# Mutating an antibody Fv against a bacterial Lrp/AsnC family transcriptional regulator

A loop glutamate, reached by both antibody chains, marks this site on a bacterial Lrp/AsnC family transcriptional regulator. All structures and binding effects here are computed, not measured, and may be mistaken.

Target sequence: MAAKAYCLIKVKPGKAFHVFESLSKLEYVELVEAVTGPYDIIAYLKAPDFSTLGKFILENIHTLDGIAETLTCNVIEFGK

Starting Fv: VH: EVQLVESGGGLVQPGGSLRLSCAASGYTFTDYRIHWVRQAPGKGLEWIGGIRVSFGKTIFSPKFKGRFTISADTSKNTAYLQMNSLRAEDTAVYYCARSSSVTGMDYWGQGTLVTVSS VL: DIQMTQSPSSLSASVGDRVTITCRASSSIVYGLVHWYQQKPGKAPKLLIYSATSLQSGVPSRFSGSRSGTDFTLTISSLQPEDFATYYCQQILTYYTFGQGTKVEIK

Numbering is sequential along each chain, and binder residues are labelled heavy or light. At the start, that glutamate, target Glu27, forms a salt bridge with heavy Arg33 and a hydrogen bond with light Tyr96. Its backbone hydrogen-bonds to heavy Arg33, heavy Arg52 and light Leu93.

## Round 1: light p.Thr94Asp and p.Tyr96Leu

For light p.Thr94Asp with p.Tyr96Leu, the predicted verdict is a large loss. In CDR-L3, Thr94 only grazes target Lys25 and Leu26, while Tyr96 hydrogen-bonds to target Glu27. The variant cannot be placed reliably. Leucine cannot supply that bond, and aspartate may repel the glutamate. The starting design remains the running best.

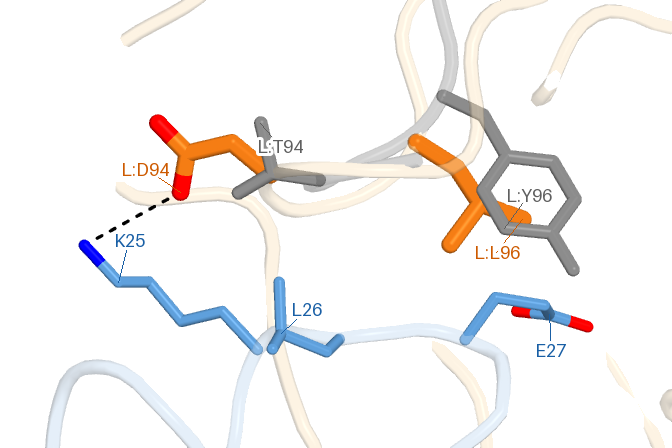
Light p.Thr94Asp and p.Tyr96Leu, with old side chains gray, new ones orange, and target Lys25, Leu26 and Glu27 blue. Throughout, dashed lines are the polar contacts of just the one model drawn; the description keeps to bonds found in a majority of the models.

## Round 2: light p.Leu93Val and p.Tyr96Glu

For this binder, light p.Leu93Val with p.Tyr96Glu is predicted to hinder binding. Leu93 of CDR-L3 rests against target Phe56 and Asn60 in a helix. No dependable pose emerges, but valine may fall short of that helix, and glutamate would put a like charge beside target Glu27. Neither mutation is kept.

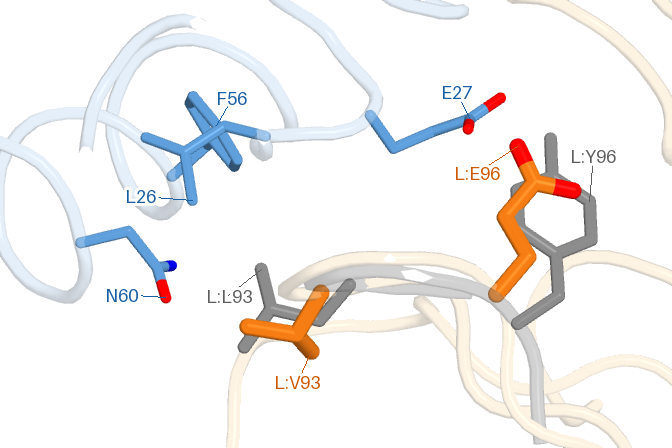
Light p.Leu93Val and p.Tyr96Glu with target Leu26, Glu27, Phe56 and Asn60.

## Round 3: light p.Tyr95Arg

Taken alone, light p.Tyr95Arg is expected to bind about as tightly as the running best. Both side chains lie against target Lys25. The arginine variant adds a backbone hydrogen bond there, and light Tyr31 gains bonds to the target backbone. Repulsion from the lysine and lost contact between heavy Lys57 and target Leu31 may offset these gains. Tyrosine stays.

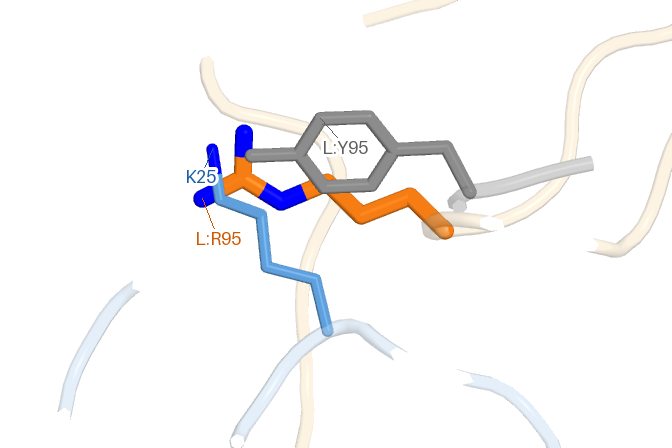
Light p.Tyr95Arg beside target Lys25.

## Round 4: light p.Ile92Val

The computed affinity of light p.Ile92Val comes out ahead of the running best. This CDR-L3 position touches target Glu27 before and after losing a methyl group. Elsewhere, heavy Ser101 gains a hydrogen bond to the backbone of target Lys46. The local contacts do not explain the improvement. Valine is carried forward.

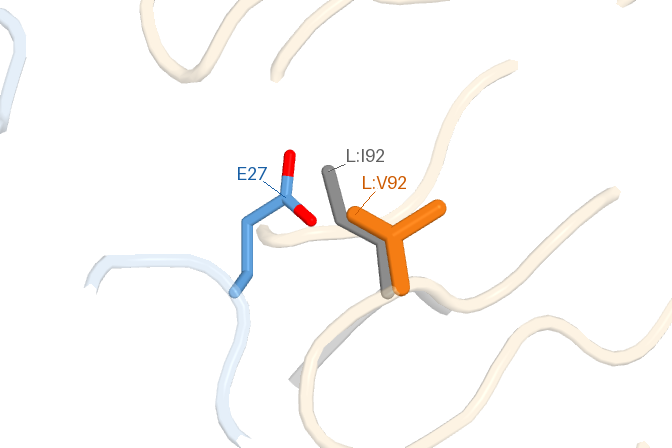
Light p.Ile92Val beside target Glu27.

## Round 5: heavy p.Arg52Ile and p.Lys57Val

Carrying heavy p.Arg52Ile and p.Lys57Val, the binder is predicted to bind far worse than the running best. In CDR-H2, Arg52 hydrogen-bonds to the backbone of target Leu26, Glu27 and Val29, while Lys57 touches target Leu31 and now pairs with Glu33. The variant has no trustworthy pose, plausibly because aliphatic side chains replace none of these polar interactions. It is dropped.

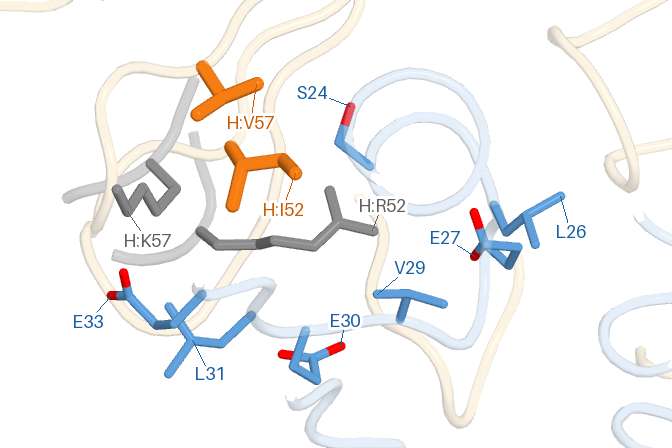
Heavy p.Arg52Ile and p.Lys57Val with target Ser24, Leu26, Glu27, Val29, Glu30, Leu31 and Glu33.

## Round 6: light p.Leu33Phe and p.Thr94Leu

With light p.Leu33Phe and p.Thr94Leu, modelled affinity falls sharply relative to the running best. Leu33 of CDR-L1 fits against target Glu27 and Tyr28, whereas light Thr94 is peripheral. Larger side chains may crowd the target loop, although the variant's placement is too uncertain to tell. Both are discarded.

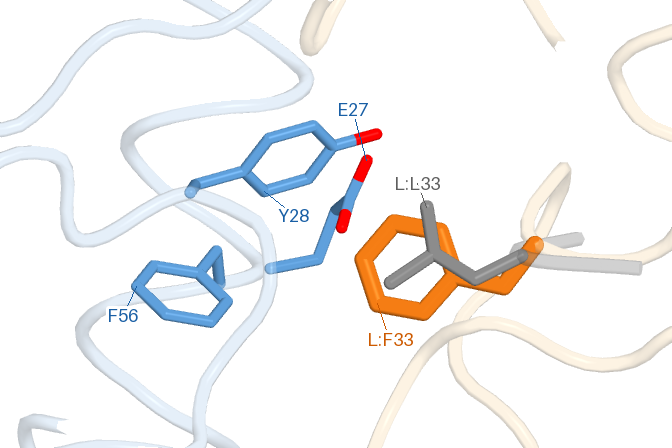
Light p.Leu33Phe with target Glu27, Tyr28 and Phe56.

## Round 7: heavy p.Lys57Glu and p.Ser101Asn

The computed verdict on heavy p.Lys57Glu with p.Ser101Asn is a large loss. No reliable complex results. The charge reversal probably turns attraction to target Glu33 into repulsion, and asparagine in CDR-H3 may disturb serine's fit against target Tyr28 and the Lys46 backbone. The running best is unchanged.

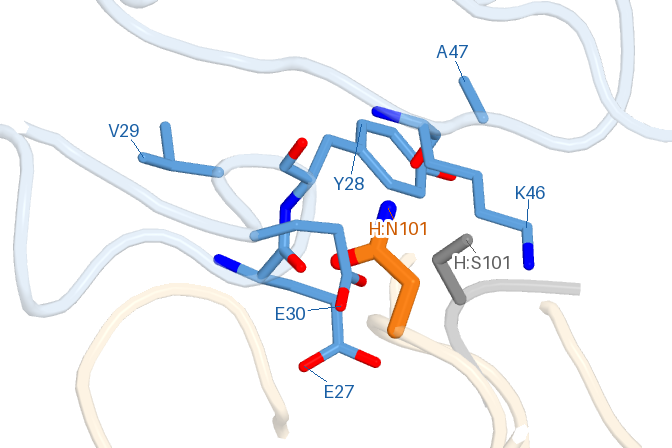
Heavy p.Ser101Asn, laid onto the earlier design's pose, with target Glu27, Tyr28, Val29, Glu30, Lys46 and Ala47.

## Round 8: heavy p.Arg52Asn and p.Lys57Leu

Heavy p.Arg52Asn with p.Lys57Leu is expected to hinder binding severely. Asparagine can donate hydrogen bonds but is probably too short to span the target backbone as arginine does, and leucine cannot form the salt bridge to target Glu33. Without a credible pose, this remains inference. The pair is set aside.

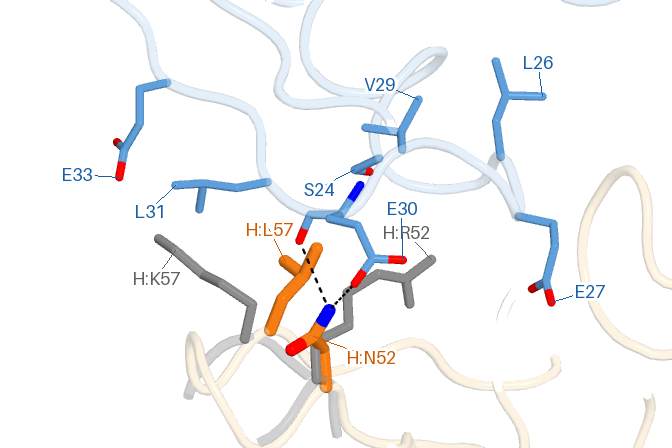
Heavy p.Arg52Asn and p.Lys57Leu with target Ser24, Leu26, Glu27, Val29, Glu30, Leu31 and Glu33.

## Round 9: heavy p.Lys57Arg and p.Ile59Leu

As modelled, the heavy p.Lys57Arg and p.Ile59Leu variant may well bind more tightly than the running best. Arginine exchanges the salt bridge to target Glu33 for hydrogen bonds to the backbone of target Ser24, Val29 and Glu30. Leucine touches target Lys25, as isoleucine does. Light Val30 loses contact with target Glu59, and light Tyr96 retains only its hydrogen bond to target Glu27.

Arginine's broad guanidinium group suits clustered backbone carbonyls, a plausible source of the gain, but neither mutation is tested alone. Both are carried forward.

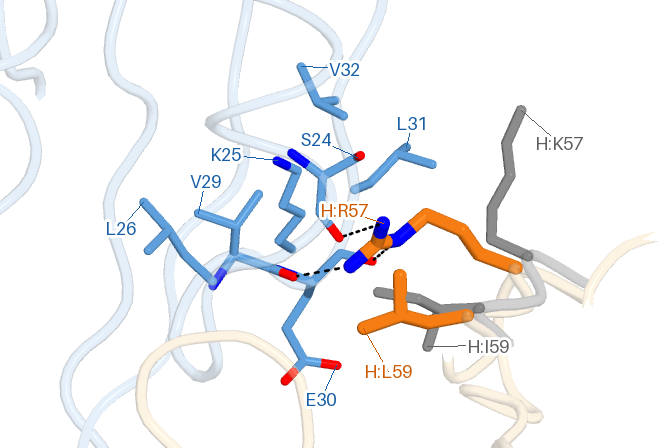
Heavy p.Lys57Arg and p.Ile59Leu with target Ser24, Lys25, Leu26 and Val29 through Val32.

## Round 10: light p.Leu33His and p.Thr94Ile

The predicted affinity of light p.Leu33His with p.Thr94Ile comes out behind the running best. Histidine hydrogen-bonds to target Tyr28 but gives up leucine's contact with target Glu27, while isoleucine settles against target Leu26. The new contacts apparently do not repay the lost nonpolar packing on the glutamate. Neither mutation is retained.

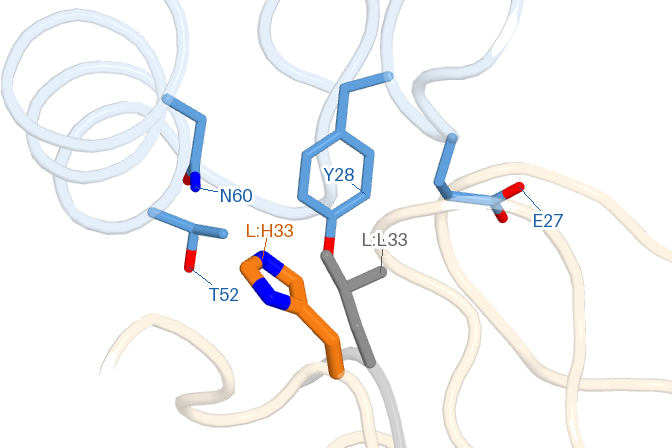
Light p.Leu33His with target Glu27, Tyr28, Thr52 and Asn60.

## Round 11: heavy p.Arg33Gly and p.Arg52Lys

Carrying heavy p.Arg33Gly and p.Arg52Lys, the binder is computed to bind far worse than the running best. Arg33 of CDR-H1 forms salt bridges with target Glu27 and Glu30, whereas glycine makes no lasting contact. Lysine pairs with target Glu30 and keeps the bond to the Glu27 backbone, but loses those to Leu26 and Val29. Either mutation could account for the decline, and both are dropped.

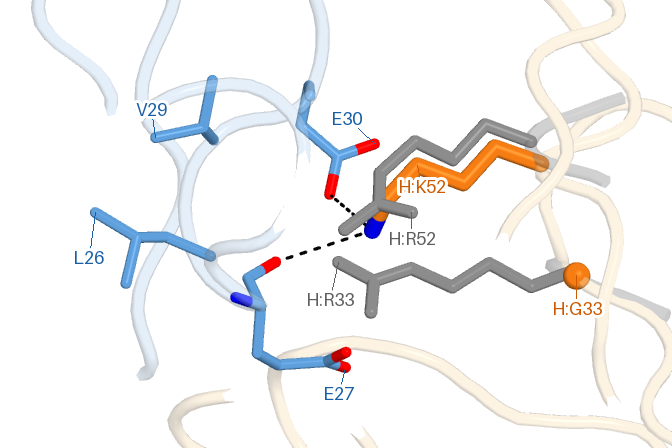
Heavy p.Arg33Gly and p.Arg52Lys with target Leu26, Glu27, Val29 and Glu30.

## Round 12: light p.Tyr96Phe

With light p.Tyr96Phe, predicted affinity drops far below that of the running best. Phenylalanine touches target Glu27 but lacks the hydroxyl that hydrogen-bonds to it. Heavy Arg57 also loses its bonds to the target backbone. Because only the hydroxyl is removed, its bond probably helps seat the wider interface, consistent with the losses in rounds 1 and 2. Tyrosine stays.

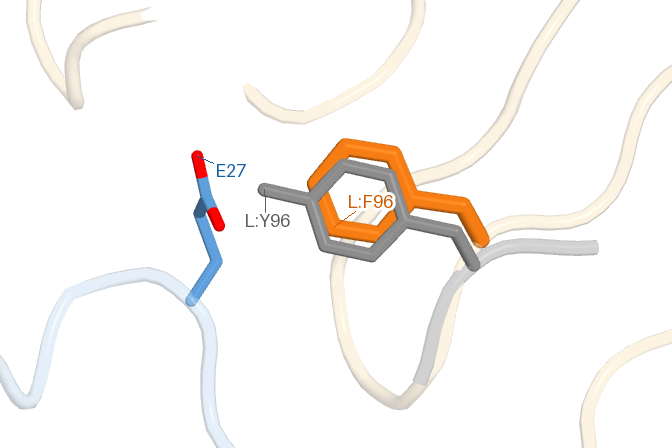
Light p.Tyr96Phe beside target Glu27.

## Round 13: light p.Leu33Ile

For light p.Leu33Ile, the predicted verdict is a loss. Isoleucine keeps contact with target Tyr28 but not Glu27, although light Val30 regains target Glu59. Histidine loses the same contact, suggesting that leucine's shape matters beyond its hydrophobicity. Leucine is retained.

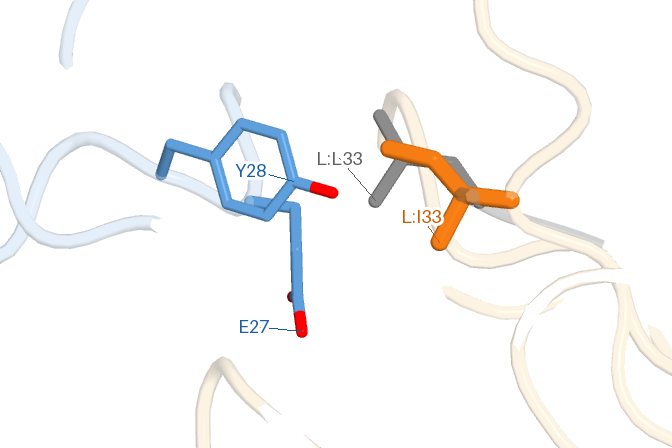
Light p.Leu33Ile with target Glu27 and Tyr28.

## Round 14: heavy p.Ser101Val and p.Val102Phe

For this binder, heavy p.Ser101Val with p.Val102Phe is predicted to help binding. Heavy Val101 forgoes serine's hydrogen bond and lies against target Tyr28, Lys46 and Ala47. Heavy Val102 merely brushes target Ala2 and Pro48, whereas phenylalanine covers both and reaches Met1. Fuller packing of CDR-H3 on this largely nonpolar patch probably outweighs the lost bond, though the two contributions cannot be separated. Both mutations join the running best.

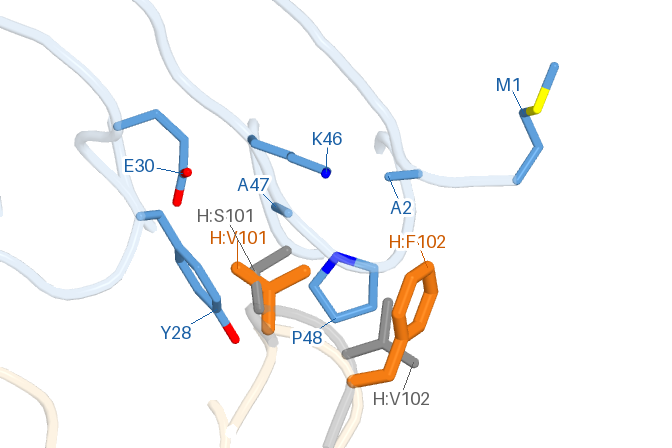
Heavy p.Ser101Val and p.Val102Phe with target Met1, Ala2, Tyr28, Glu30, Lys46, Ala47 and Pro48.

## Round 15: heavy p.Arg33Ser and p.Arg57Asp

The heavy p.Arg33Ser and p.Arg57Asp variant is expected to bind much less tightly than the running best. It removes the arginines that pair with target Glu27 and Glu30 and bond to the target backbone at Ser24, Val29 and Glu30. Aspartate may also repel target Glu30, but no convincing pose is available to check. The variant is rejected.

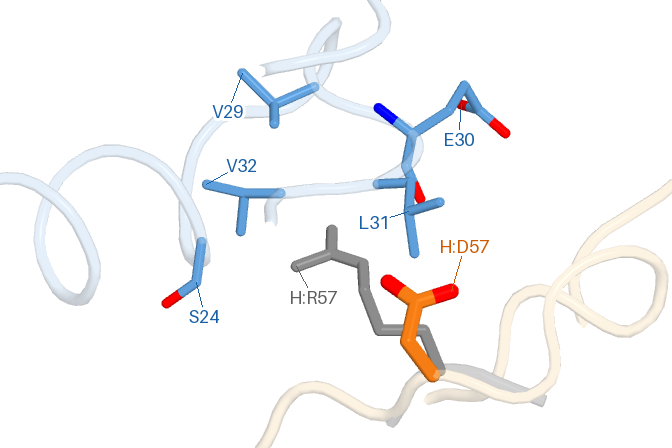
Heavy p.Arg57Asp, laid onto the earlier design's pose, with target Ser24 and Val29 through Val32.

## The final design

The overall best is the round 14 design, which combines light p.Ile92Val with heavy p.Lys57Arg, p.Ile59Leu, p.Ser101Val and p.Val102Phe. It is predicted to bind far better than the start, and its interface is modelled with confidence.

Final Fv: VH: EVQLVESGGGLVQPGGSLRLSCAASGYTFTDYRIHWVRQAPGKGLEWIGGIRVSFGRTLFSPKFKGRFTISADTSKNTAYLQMNSLRAEDTAVYYCARSSVFTGMDYWGQGTLVTVSS VL: DIQMTQSPSSLSASVGDRVTITCRASSSIVYGLVHWYQQKPGKAPKLLIYSATSLQSGVPSRFSGSRSGTDFTLTISSLQPEDFATYYCQQVLTYYTFGQGTKVEIK

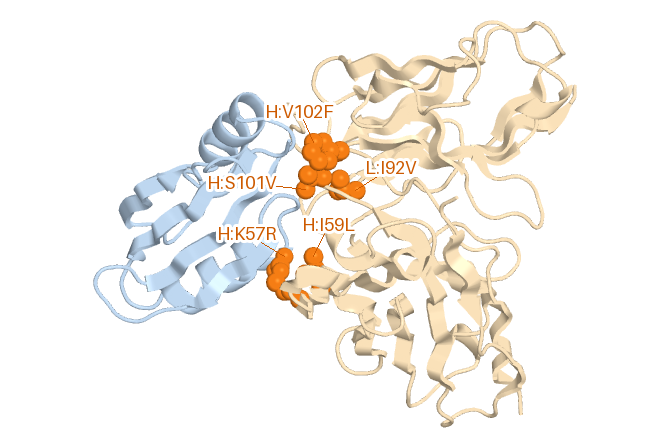
The final complex, with the target pale blue, the binder pale orange and side chains that differ from the start as orange spheres.

## What the target wants from a binder

The predictions favor arginines at heavy 33, 52 and 57, complementing target Glu27, Glu30 and the nearby backbone. They also favor tyrosine at light 96 for its hydroxyl, and leucine at light 33 and valine at light 92 against target Glu27. These light-chain preferences rest on single mutations, whereas the heavy-chain evidence comes from pairs.

Around this polar center, they favor nonpolar packing, with heavy Val101 and Phe102 on the patch around target Ala47 and Pro48. Light Leu93 meets target Phe56, heavy Leu59 meets target Lys25, and heavy Phe55, never varied, covers target Leu31 and Tyr44. Light 95 accepts tyrosine or arginine.

The predictions disfavor removing the light Tyr96 hydroxyl or reshaping light Leu33, along with variants that shorten the heavy-chain arginines or bring acidic side chains near the target's glutamates.